Client: The target is PSMG3, from Flustrina: MPEHSEPIQKCVVVNAIPTNLLCQEFEDKYLMIVTQHRKLGTLTLVTEDAALPHSDNVKTYTMQVVLGADNEVTQVIARQFAQTCKVKKPVLVASALKDSSREVVKLICAELDQLQHAESAVSS

The starting minibinder is: GPIEELERAVRRTLQLLRDAPSVSRQIISMIVEYIAEFFKEHNMSEEERHAIFDRMEKVVREERPDLVELFREMRREYFASQ

Structure prediction before any mutation:
């Protein structure tokens, strides 16, 4: 068995904008790419924080911008994309959106969910 | 300083994505765009931009020698768009 999966990817139209999605699992991390054109993206590392006693299953995340603009909107979006991840690894999110509205982000998360569900059911 | 911080960010990006050959063009594109934003932020002269690109090309050669020619291509495209 390979030590990491092959990349899974698709291009979907989200609110009239072509959106390229890529997911790939590695030994030490998970890669997630979401781009609506080949413009400047931000690379953010998202890690799930260690659970605290009596946290009531509230999960928290630490976002660290590796490359690109360090702003709250970008980090929130990276966290939302990373939350679709099915594996317990740091998630490296590369994102470049033309439209970062709540509606578009929600639709992209649904597409990421579907893409990753297909991976867990079949070898890519 | 800020150039050392830029170098560190580029190097870390290349290291974190070393095992992702299917996205090589996307990786280099993100790096070159980040370098271009750095030039705008610091009001770099043309001579300084060439020197910084030379320095970053060395980083690409050290971390991902297979991507050096792609980096050079995108570097050329950057200057052509000036």
């Amino acid at each position: 068995m390979p030590e990491h999966s092959e990349p899974i990817q698709k291009c979907v139209v989200v609110n009239a904008i072509p959106t390229n999605l890529l997911c790939q699992e590695f030994e030490d991390k998970y890669l997630m790419i979401v781009t609506q054109h080949r413009k400047l993206g931000t690379l953010t590392l998202v890690t799930e924080d260690a659970a605290l006693p009596h946290s009531d299953n509230v999960k928290t995340y630490t976002m660290q911008v590796v490359l690109g603009a360090d702003n709250e909107v970008t980090q929130v979006i990276a966290r939302q994309f990373a939350q679709t991840c099915k594996v317990k690894k740091p998630v490296l999110v590369a994102s470049a959106l033309k439209d970062s509205s709540r509606e578009v982000v929600k639709l992209i998360c649904a597409e990421l969910d579907q893409l990753q569900h297909a991976e867990s059911a079949v070898s890519s | 300083g800020p150039i050392e911080e830029l170098e560190r960010a580029v190097r870390r990006t290349l290291q974190l994505l070393r095992d992702a050959p299917s996205v090589s063009r996307q990786i280099i594109s993100m790096i070159v765009e980040y370098i271009a934003e750095f030039f705008k932020e610091h009001n770099m002269s043309e001579e300084e931009r060439h020197a910084i690109f030379d320095r970053m090309e060395k980083v690409v050669r050290e971390e991902r020698p297979d991507l050096v020619e792609l980096f050079r291509e995108m570097r050329r495209e950057y200057f052509a768009s000036q």

Consultant: All structures and changes in binding discussed here come from computation, not measurement.

Client: What does E33N do in the binder's second helix?

Consultant: Predicted binding is essentially unchanged. E33 rests against target K39, while the shorter, neutral asparagine only grazes it, so that contact seems to contribute little here. The starting sequence remains the working design.

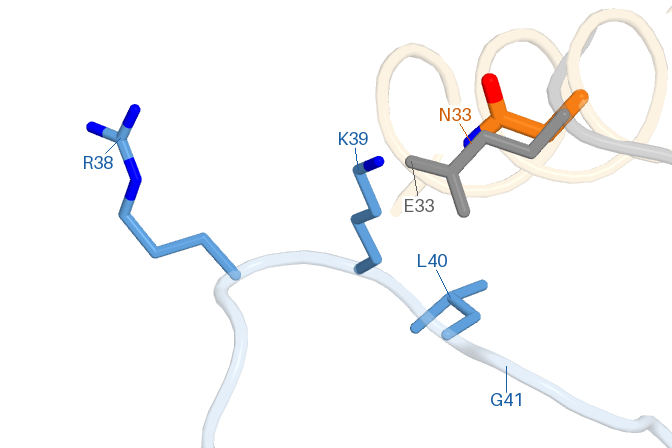
E33N beside target R38, K39, L40 and G41, with the old side chain gray, the new one orange and target residues blue. Throughout, dashed lines are the polar contacts of just the one model drawn; the discussion ignores those that don't recur across predictions.

Client: And Q26E, in the same helix?

Consultant: Predicted affinity stays about level. Glutamine brushes target R38, whereas glutamate lies against target L40 and gains no salt bridge from its charge. Q26 stays.

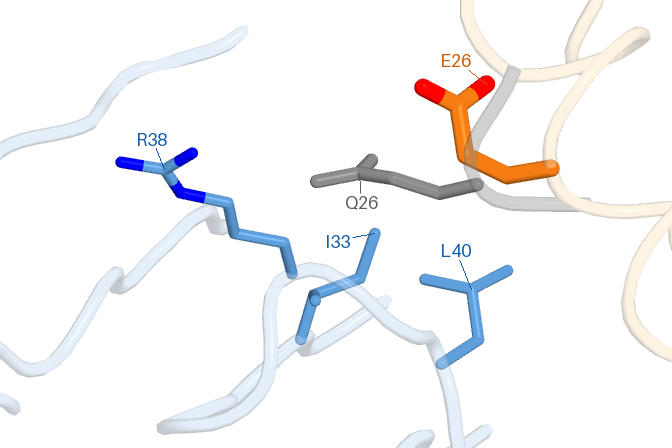
Q26E with target I33, R38 and L40.

Client: What about R12N+T13R+L17I+Y34L?

Consultant: This variant is predicted to bind far worse, and cannot be placed reliably. In the first helix, R12 hydrogen-bonds to target Q64, T13 meets target L43 and L67, and L17 meets target L31 and L92. Binder Y34 covers target L67 and G68. A large, charged arginine between leucines could be costly, but any of the changes may contribute.

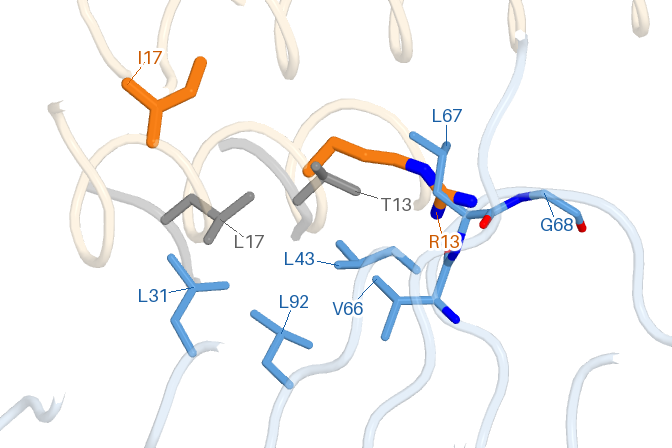
T13R and L17I overlaid on the earlier pose, with target L31, L43, L67 and L92.

Client: How does P21K fare, in the loop after the first helix?

Consultant: Predicted affinity is higher, and this becomes the working design. Neither proline nor lysine keeps a lasting contact with the target, and binder D19 now sits near the similarly charged target D28. The contacts don't explain the gain, though replacing a rigid proline may let the loop settle differently.

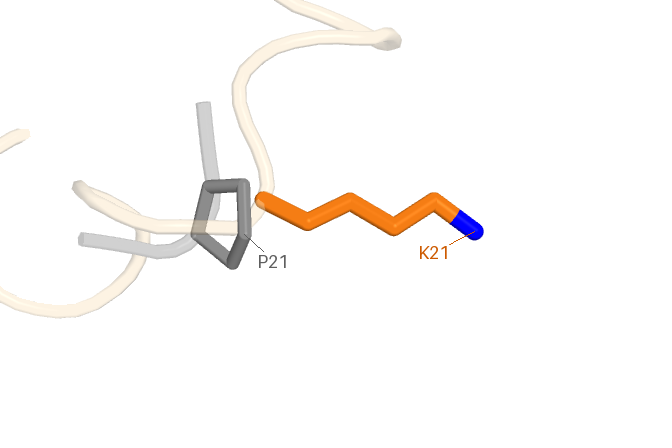
P21K, with no target residue near enough to draw.

Client: What happens with L6A+S22H+Q26L+E47A?

Consultant: Predicted binding is improved, and all four changes carry forward. In the loop, S22 hydrogen-bonds to target Q24, while histidine leans on target P7 instead. Q26 only skims target L40, whereas leucine makes fuller, nonpolar contact. Binder D19 also loses its proximity to target D28. Positions 6 and 47, in the first and third helices, lie off the interface. No single change can take the credit.

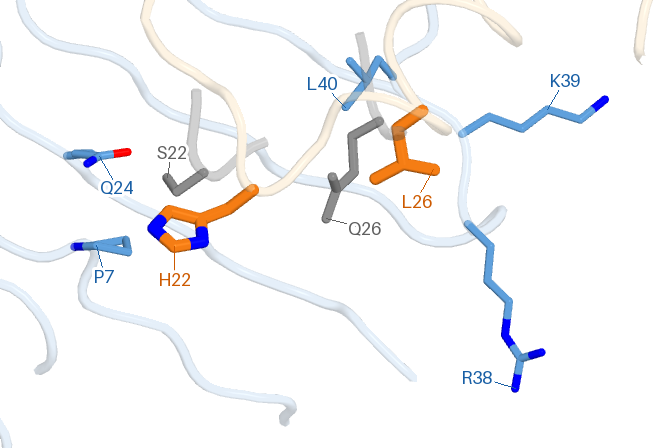
S22H and Q26L with target P7, Q24 and L40.

Client: And A9M+L16E+L17M+E33R?

Consultant: It is predicted to bind worse, so it is set aside. In the first helix, position 16 keeps its backbone hydrogen bond to target K29 and gains a salt bridge there, but loses target V66. Binder M17 retains leucine's contacts and adds target L92, while M9 remains marginal. E33 forms a salt bridge with target K39 in the working design, which arginine cannot. The lost nonpolar contact and the charge reversal are both plausible costs.

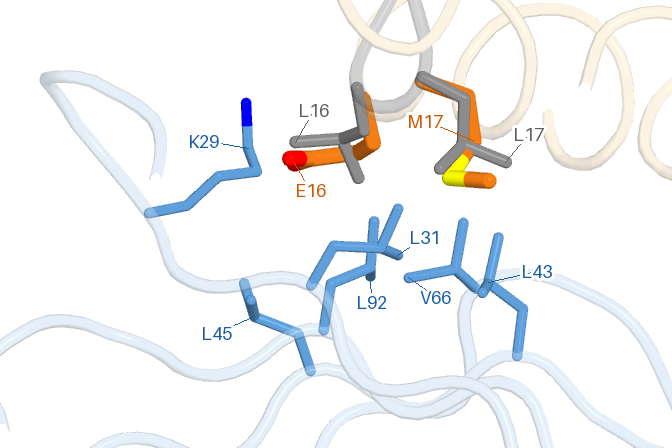
L16E and L17M with target K29, L31, L43, V66 and L92.

Client: What about A9K+V23L+E33P+Y34R?

Consultant: Predicted affinity is much lower, and nothing is kept. Proline removes the salt bridge to target K39 and may distort the second helix. Binder R34 still meets target L67 and adds a hydrogen bond to the backbone of target G41, but trades an aromatic ring for a charge. Binder K9 stays peripheral, and loop residue L23 touches target I33 as valine does.

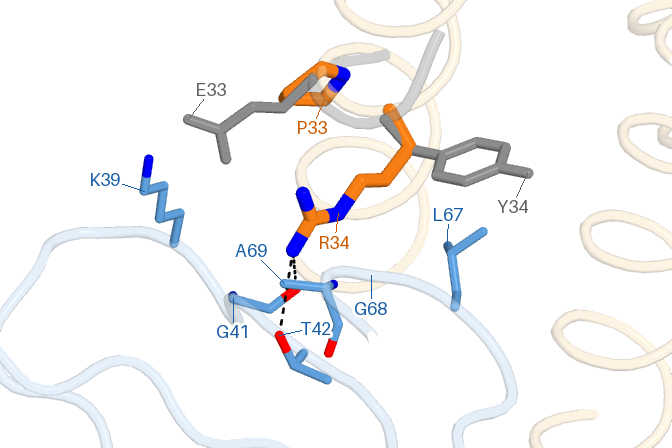
Y34R and E33P with target K39, G41, L67 and G68.

Client: What does L26S do alone?

Consultant: There is no appreciable change in predicted binding. Small, polar serine still contacts target L40, which suggests that leucine's bulk is dispensable and may not explain the earlier gain. The working design keeps L26.

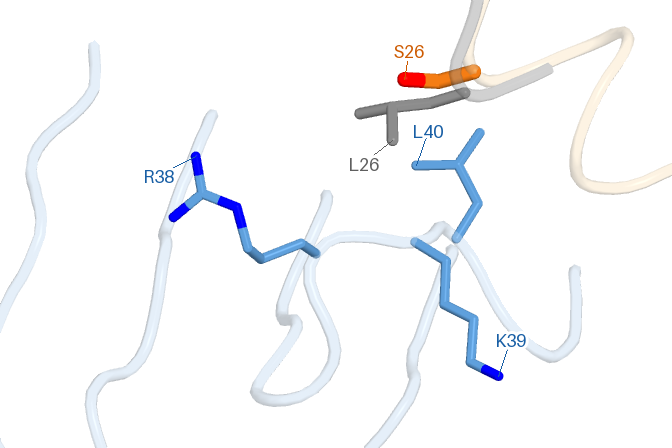
L26S with target R38, K39 and L40.

Client: How about A9P+L16K+A20G+L26R?

Consultant: Predicted binding is sharply reduced, with no dependable placement, so the changes are dropped. Proline could disrupt the first helix, and glycine could loosen the loop where A20 grazes target F26 and L31. Lysine and arginine also replace leucines that meet target V66, L92 and L40. These possibilities cannot be separated.

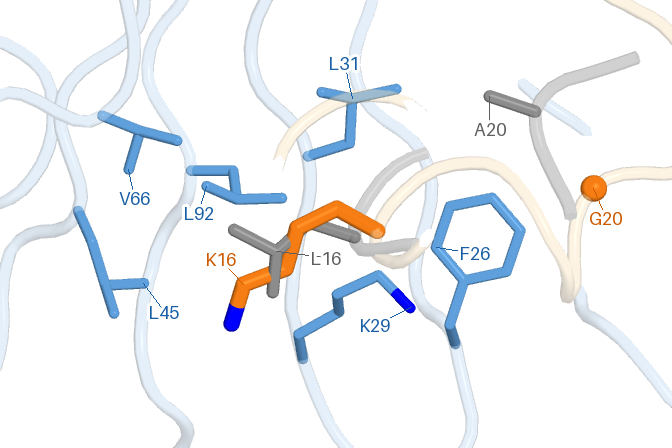
L16K and A20G overlaid on the earlier pose, with target F26, L31, V66 and L92.

Client: And V10I+E33D+K58R+R64A?

Consultant: This variant is predicted to bind better and becomes the working design. The shorter D33 preserves the salt bridge to target K39, while I10, like valine, just reaches target L67. Binder positions 58, in the third helix, and 64, in a loop, stay clear of the target. Binder D19 gains a salt bridge to target K29 but also nears the acidic target E3 and D28, and binder L17 loses target L31. The new bridge may help, though the cause is unresolved.

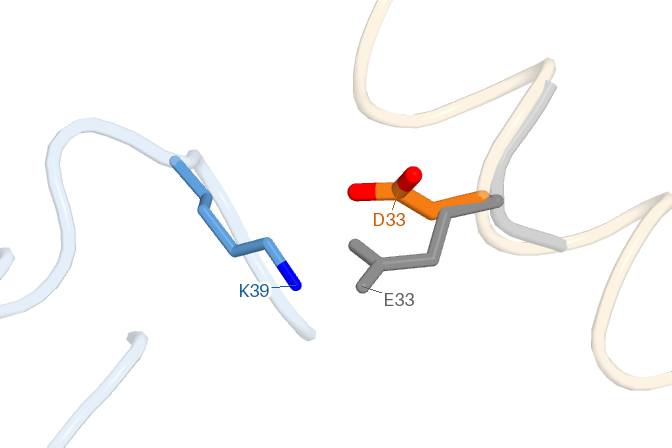
E33D with target K39.

Client: What comes of D19Y+A20F+L26F+I31L?

Consultant: Predicted affinity is far lower, so none is adopted. The rings add contacts: binder F20 with target L22, L31 and I33, and binder F26 with target R38 and K39 as well as L40. Binder Y19 meets target P2 and F26 but gives up the salt bridge to target K29. Position 31, in the second helix, remains marginal. The lost bridge or crowding may outweigh the added contact.

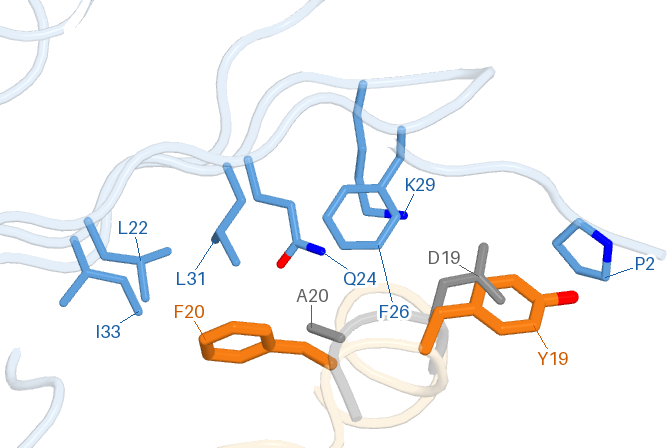
D19Y and A20F with target P2, L22, F26, K29, L31 and I33.

Client: What about A9L+I10F+T13N+D19E?

Consultant: It is predicted to bind much worse, and its position on the target is uncertain. Binder positions 9 and 10 grow beside target L67, while the more polar asparagine replaces a threonine nestled against target L43 and L67. E19 retains the negative charge. Crowding or poorer nonpolar fit is conceivable, and the working design stands.

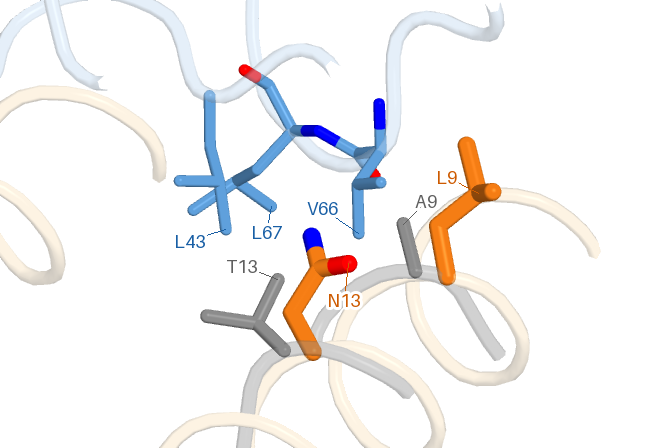
T13N and A9L overlaid on the earlier pose, with target L43, V66 and L67.

Client: And L17Q+L26Q+I31V+Y34F?

Consultant: Predicted binding is greatly reduced, with no trustworthy complex, and the variant is discarded. Glutamine makes position 17 polar where leucine meets target L43, a plausible cost. Position 26 returns to its starting residue, V31 trims a marginal contact with target L67, and F34 lacks tyrosine's hydroxyl.

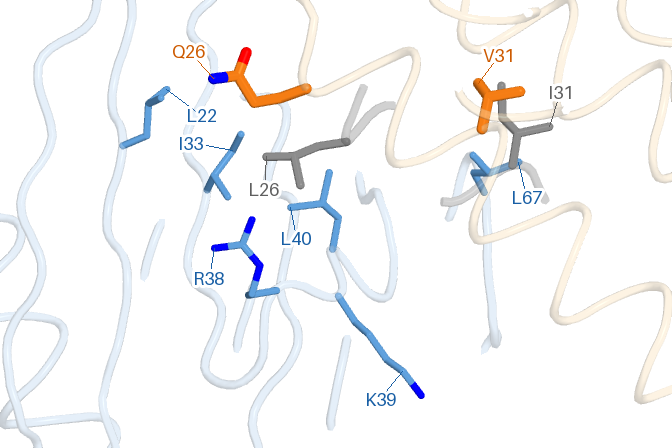
L26Q and I31V with target I33, R38, L40 and L67.

Client: How does A9R+L16K+D19E+Y34F do?

Consultant: Predicted affinity is lower, so the working design holds. Binder R9 gains a hydrogen bond to the backbone of target G68, K16 keeps leucine's contacts, and E19 keeps the bridge to target K29. However, binder F34 loses target G68, and binder T13 loses target L43. Those losses may matter, as may lysine's charge beside target V66 and L92.

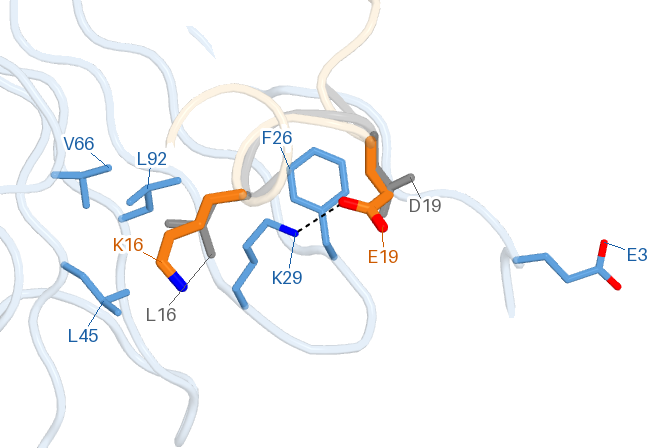
D19E and L16K with target F26, K29, V66 and L92.

Client: What does L17K do alone?

Consultant: It is predicted to bind far worse, and L17 stays. Leucine sits against target L43, whereas lysine holds no contact and the binder shifts. Binder R12 loses its hydrogen bond to target Q64 and binder T13 leaves target L43, while new contacts form with target F26, I33 and A94. This nonpolar patch apparently accommodates a charge poorly.

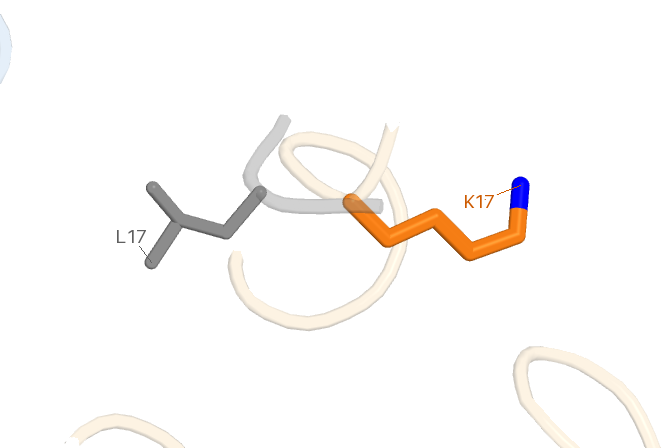
L17K with the old binder overlaid on the new pose and no target residue near enough to draw.

Client: What about R12A+H22F+D33W+Y34N?

Consultant: Predicted binding is heavily reduced, and the changes are left behind. Binder A12 loses the hydrogen bond to target Q64 and most contact with target V66, while W33 loses the bridge to target K39. Binder F22 extends from target P7 to Q9 and L22, and N34 keeps target L67 and hydrogen-bonds to the target G68 backbone. Those gains seem insufficient to offset the losses.

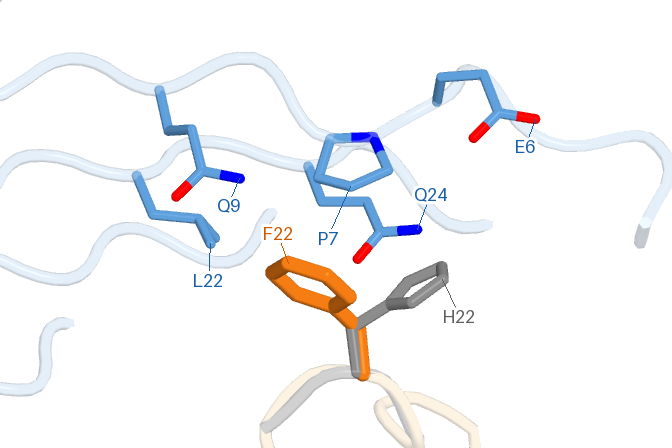
H22F with target P7, Q9 and L22.

Client: And A9L+R12L+L17S+A20R?

Consultant: Predicted affinity is much lower, with no credible binding arrangement, so nothing carries forward. Leucine cannot make R12's side-chain hydrogen bond to target Q64, and serine offers little of L17's nonpolar surface to target L43. Positions 9 and 20 also become bulkier, so the cause remains open.

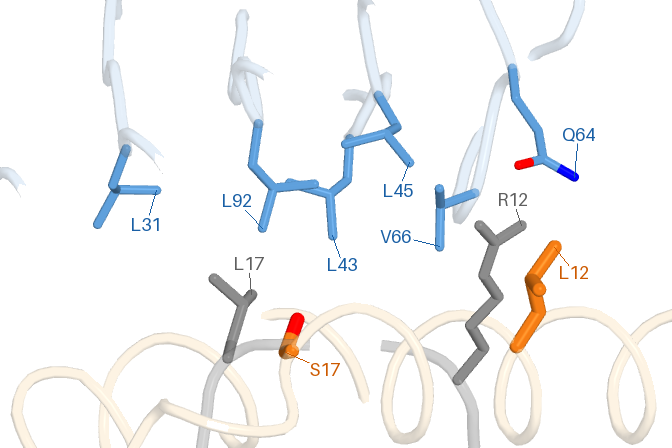
R12L and L17S with target L43, Q64, V66 and L92.

Client: What happens with R12Q+D19W+H22V+L26Y?

Consultant: This variant is predicted to bind far worse and is not kept. Its placement is unreliable, so only the old contacts guide us. Glutamine may fall short of target Q64, and tryptophan cannot form a salt bridge with target K29. The residues facing target P7 and L40 change too, preventing individual blame.

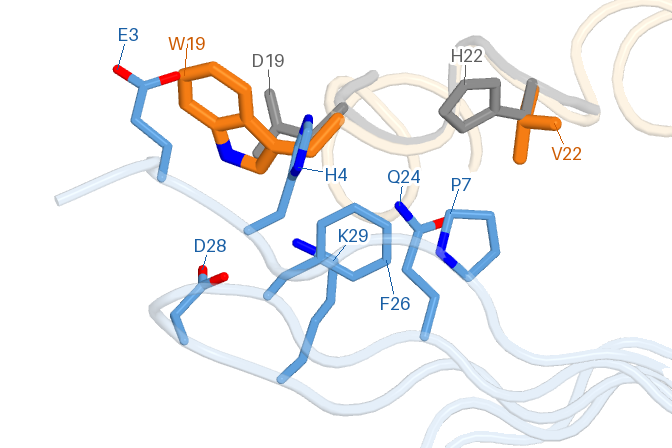
D19W and H22V overlaid on the earlier pose, with target P7, F26, D28 and K29.

Client: Which design is best overall?

Consultant: The one carrying L6A+V10I+P21K+S22H+Q26L+E33D+E47A+K58R+R64A. Its modelled interface is confident, and it is predicted to bind far better than the start: GPIEEAERAIRRTLQLLRDAKHVSRLIISMIVDYIAEFFKEHNMSEAERHAIFDRMERVVREEAPDLVELFREMRREYFASQ

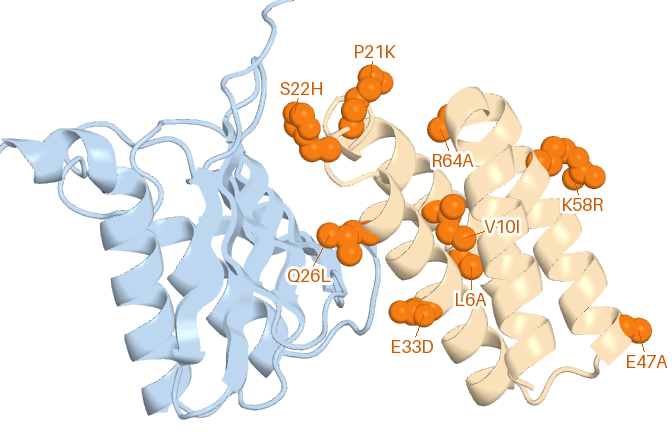
The final complex, with the target pale blue, the binder pale orange and side chains that differ from the start as orange spheres.

Client: What does this target want from a binder?

Consultant: The predictions favor nonpolar coverage of target L43, V66, L67 and L92, supplied by binder T13, L16, L17, M30 and Y34. The clearest evidence supports a hydrophobic residue at 17. The case for the rest comes from contacts and combined changes, and M30 is never varied.

Around that patch, they favor binder R12 hydrogen-bonding to target Q64, and acidic residues at 19 and 33 facing target K29 and K39, although asparagine at 33 is tolerated in the starting design. Lysine is preferred to proline at loop position 21, while position 26 accepts varied side chains.

They argue against lysine at 17 and, less directly, against prolines within the helices, charges at 13 or 16, and trading polar contacts for bulky rings. Extra contacts alone do not ensure higher predicted affinity.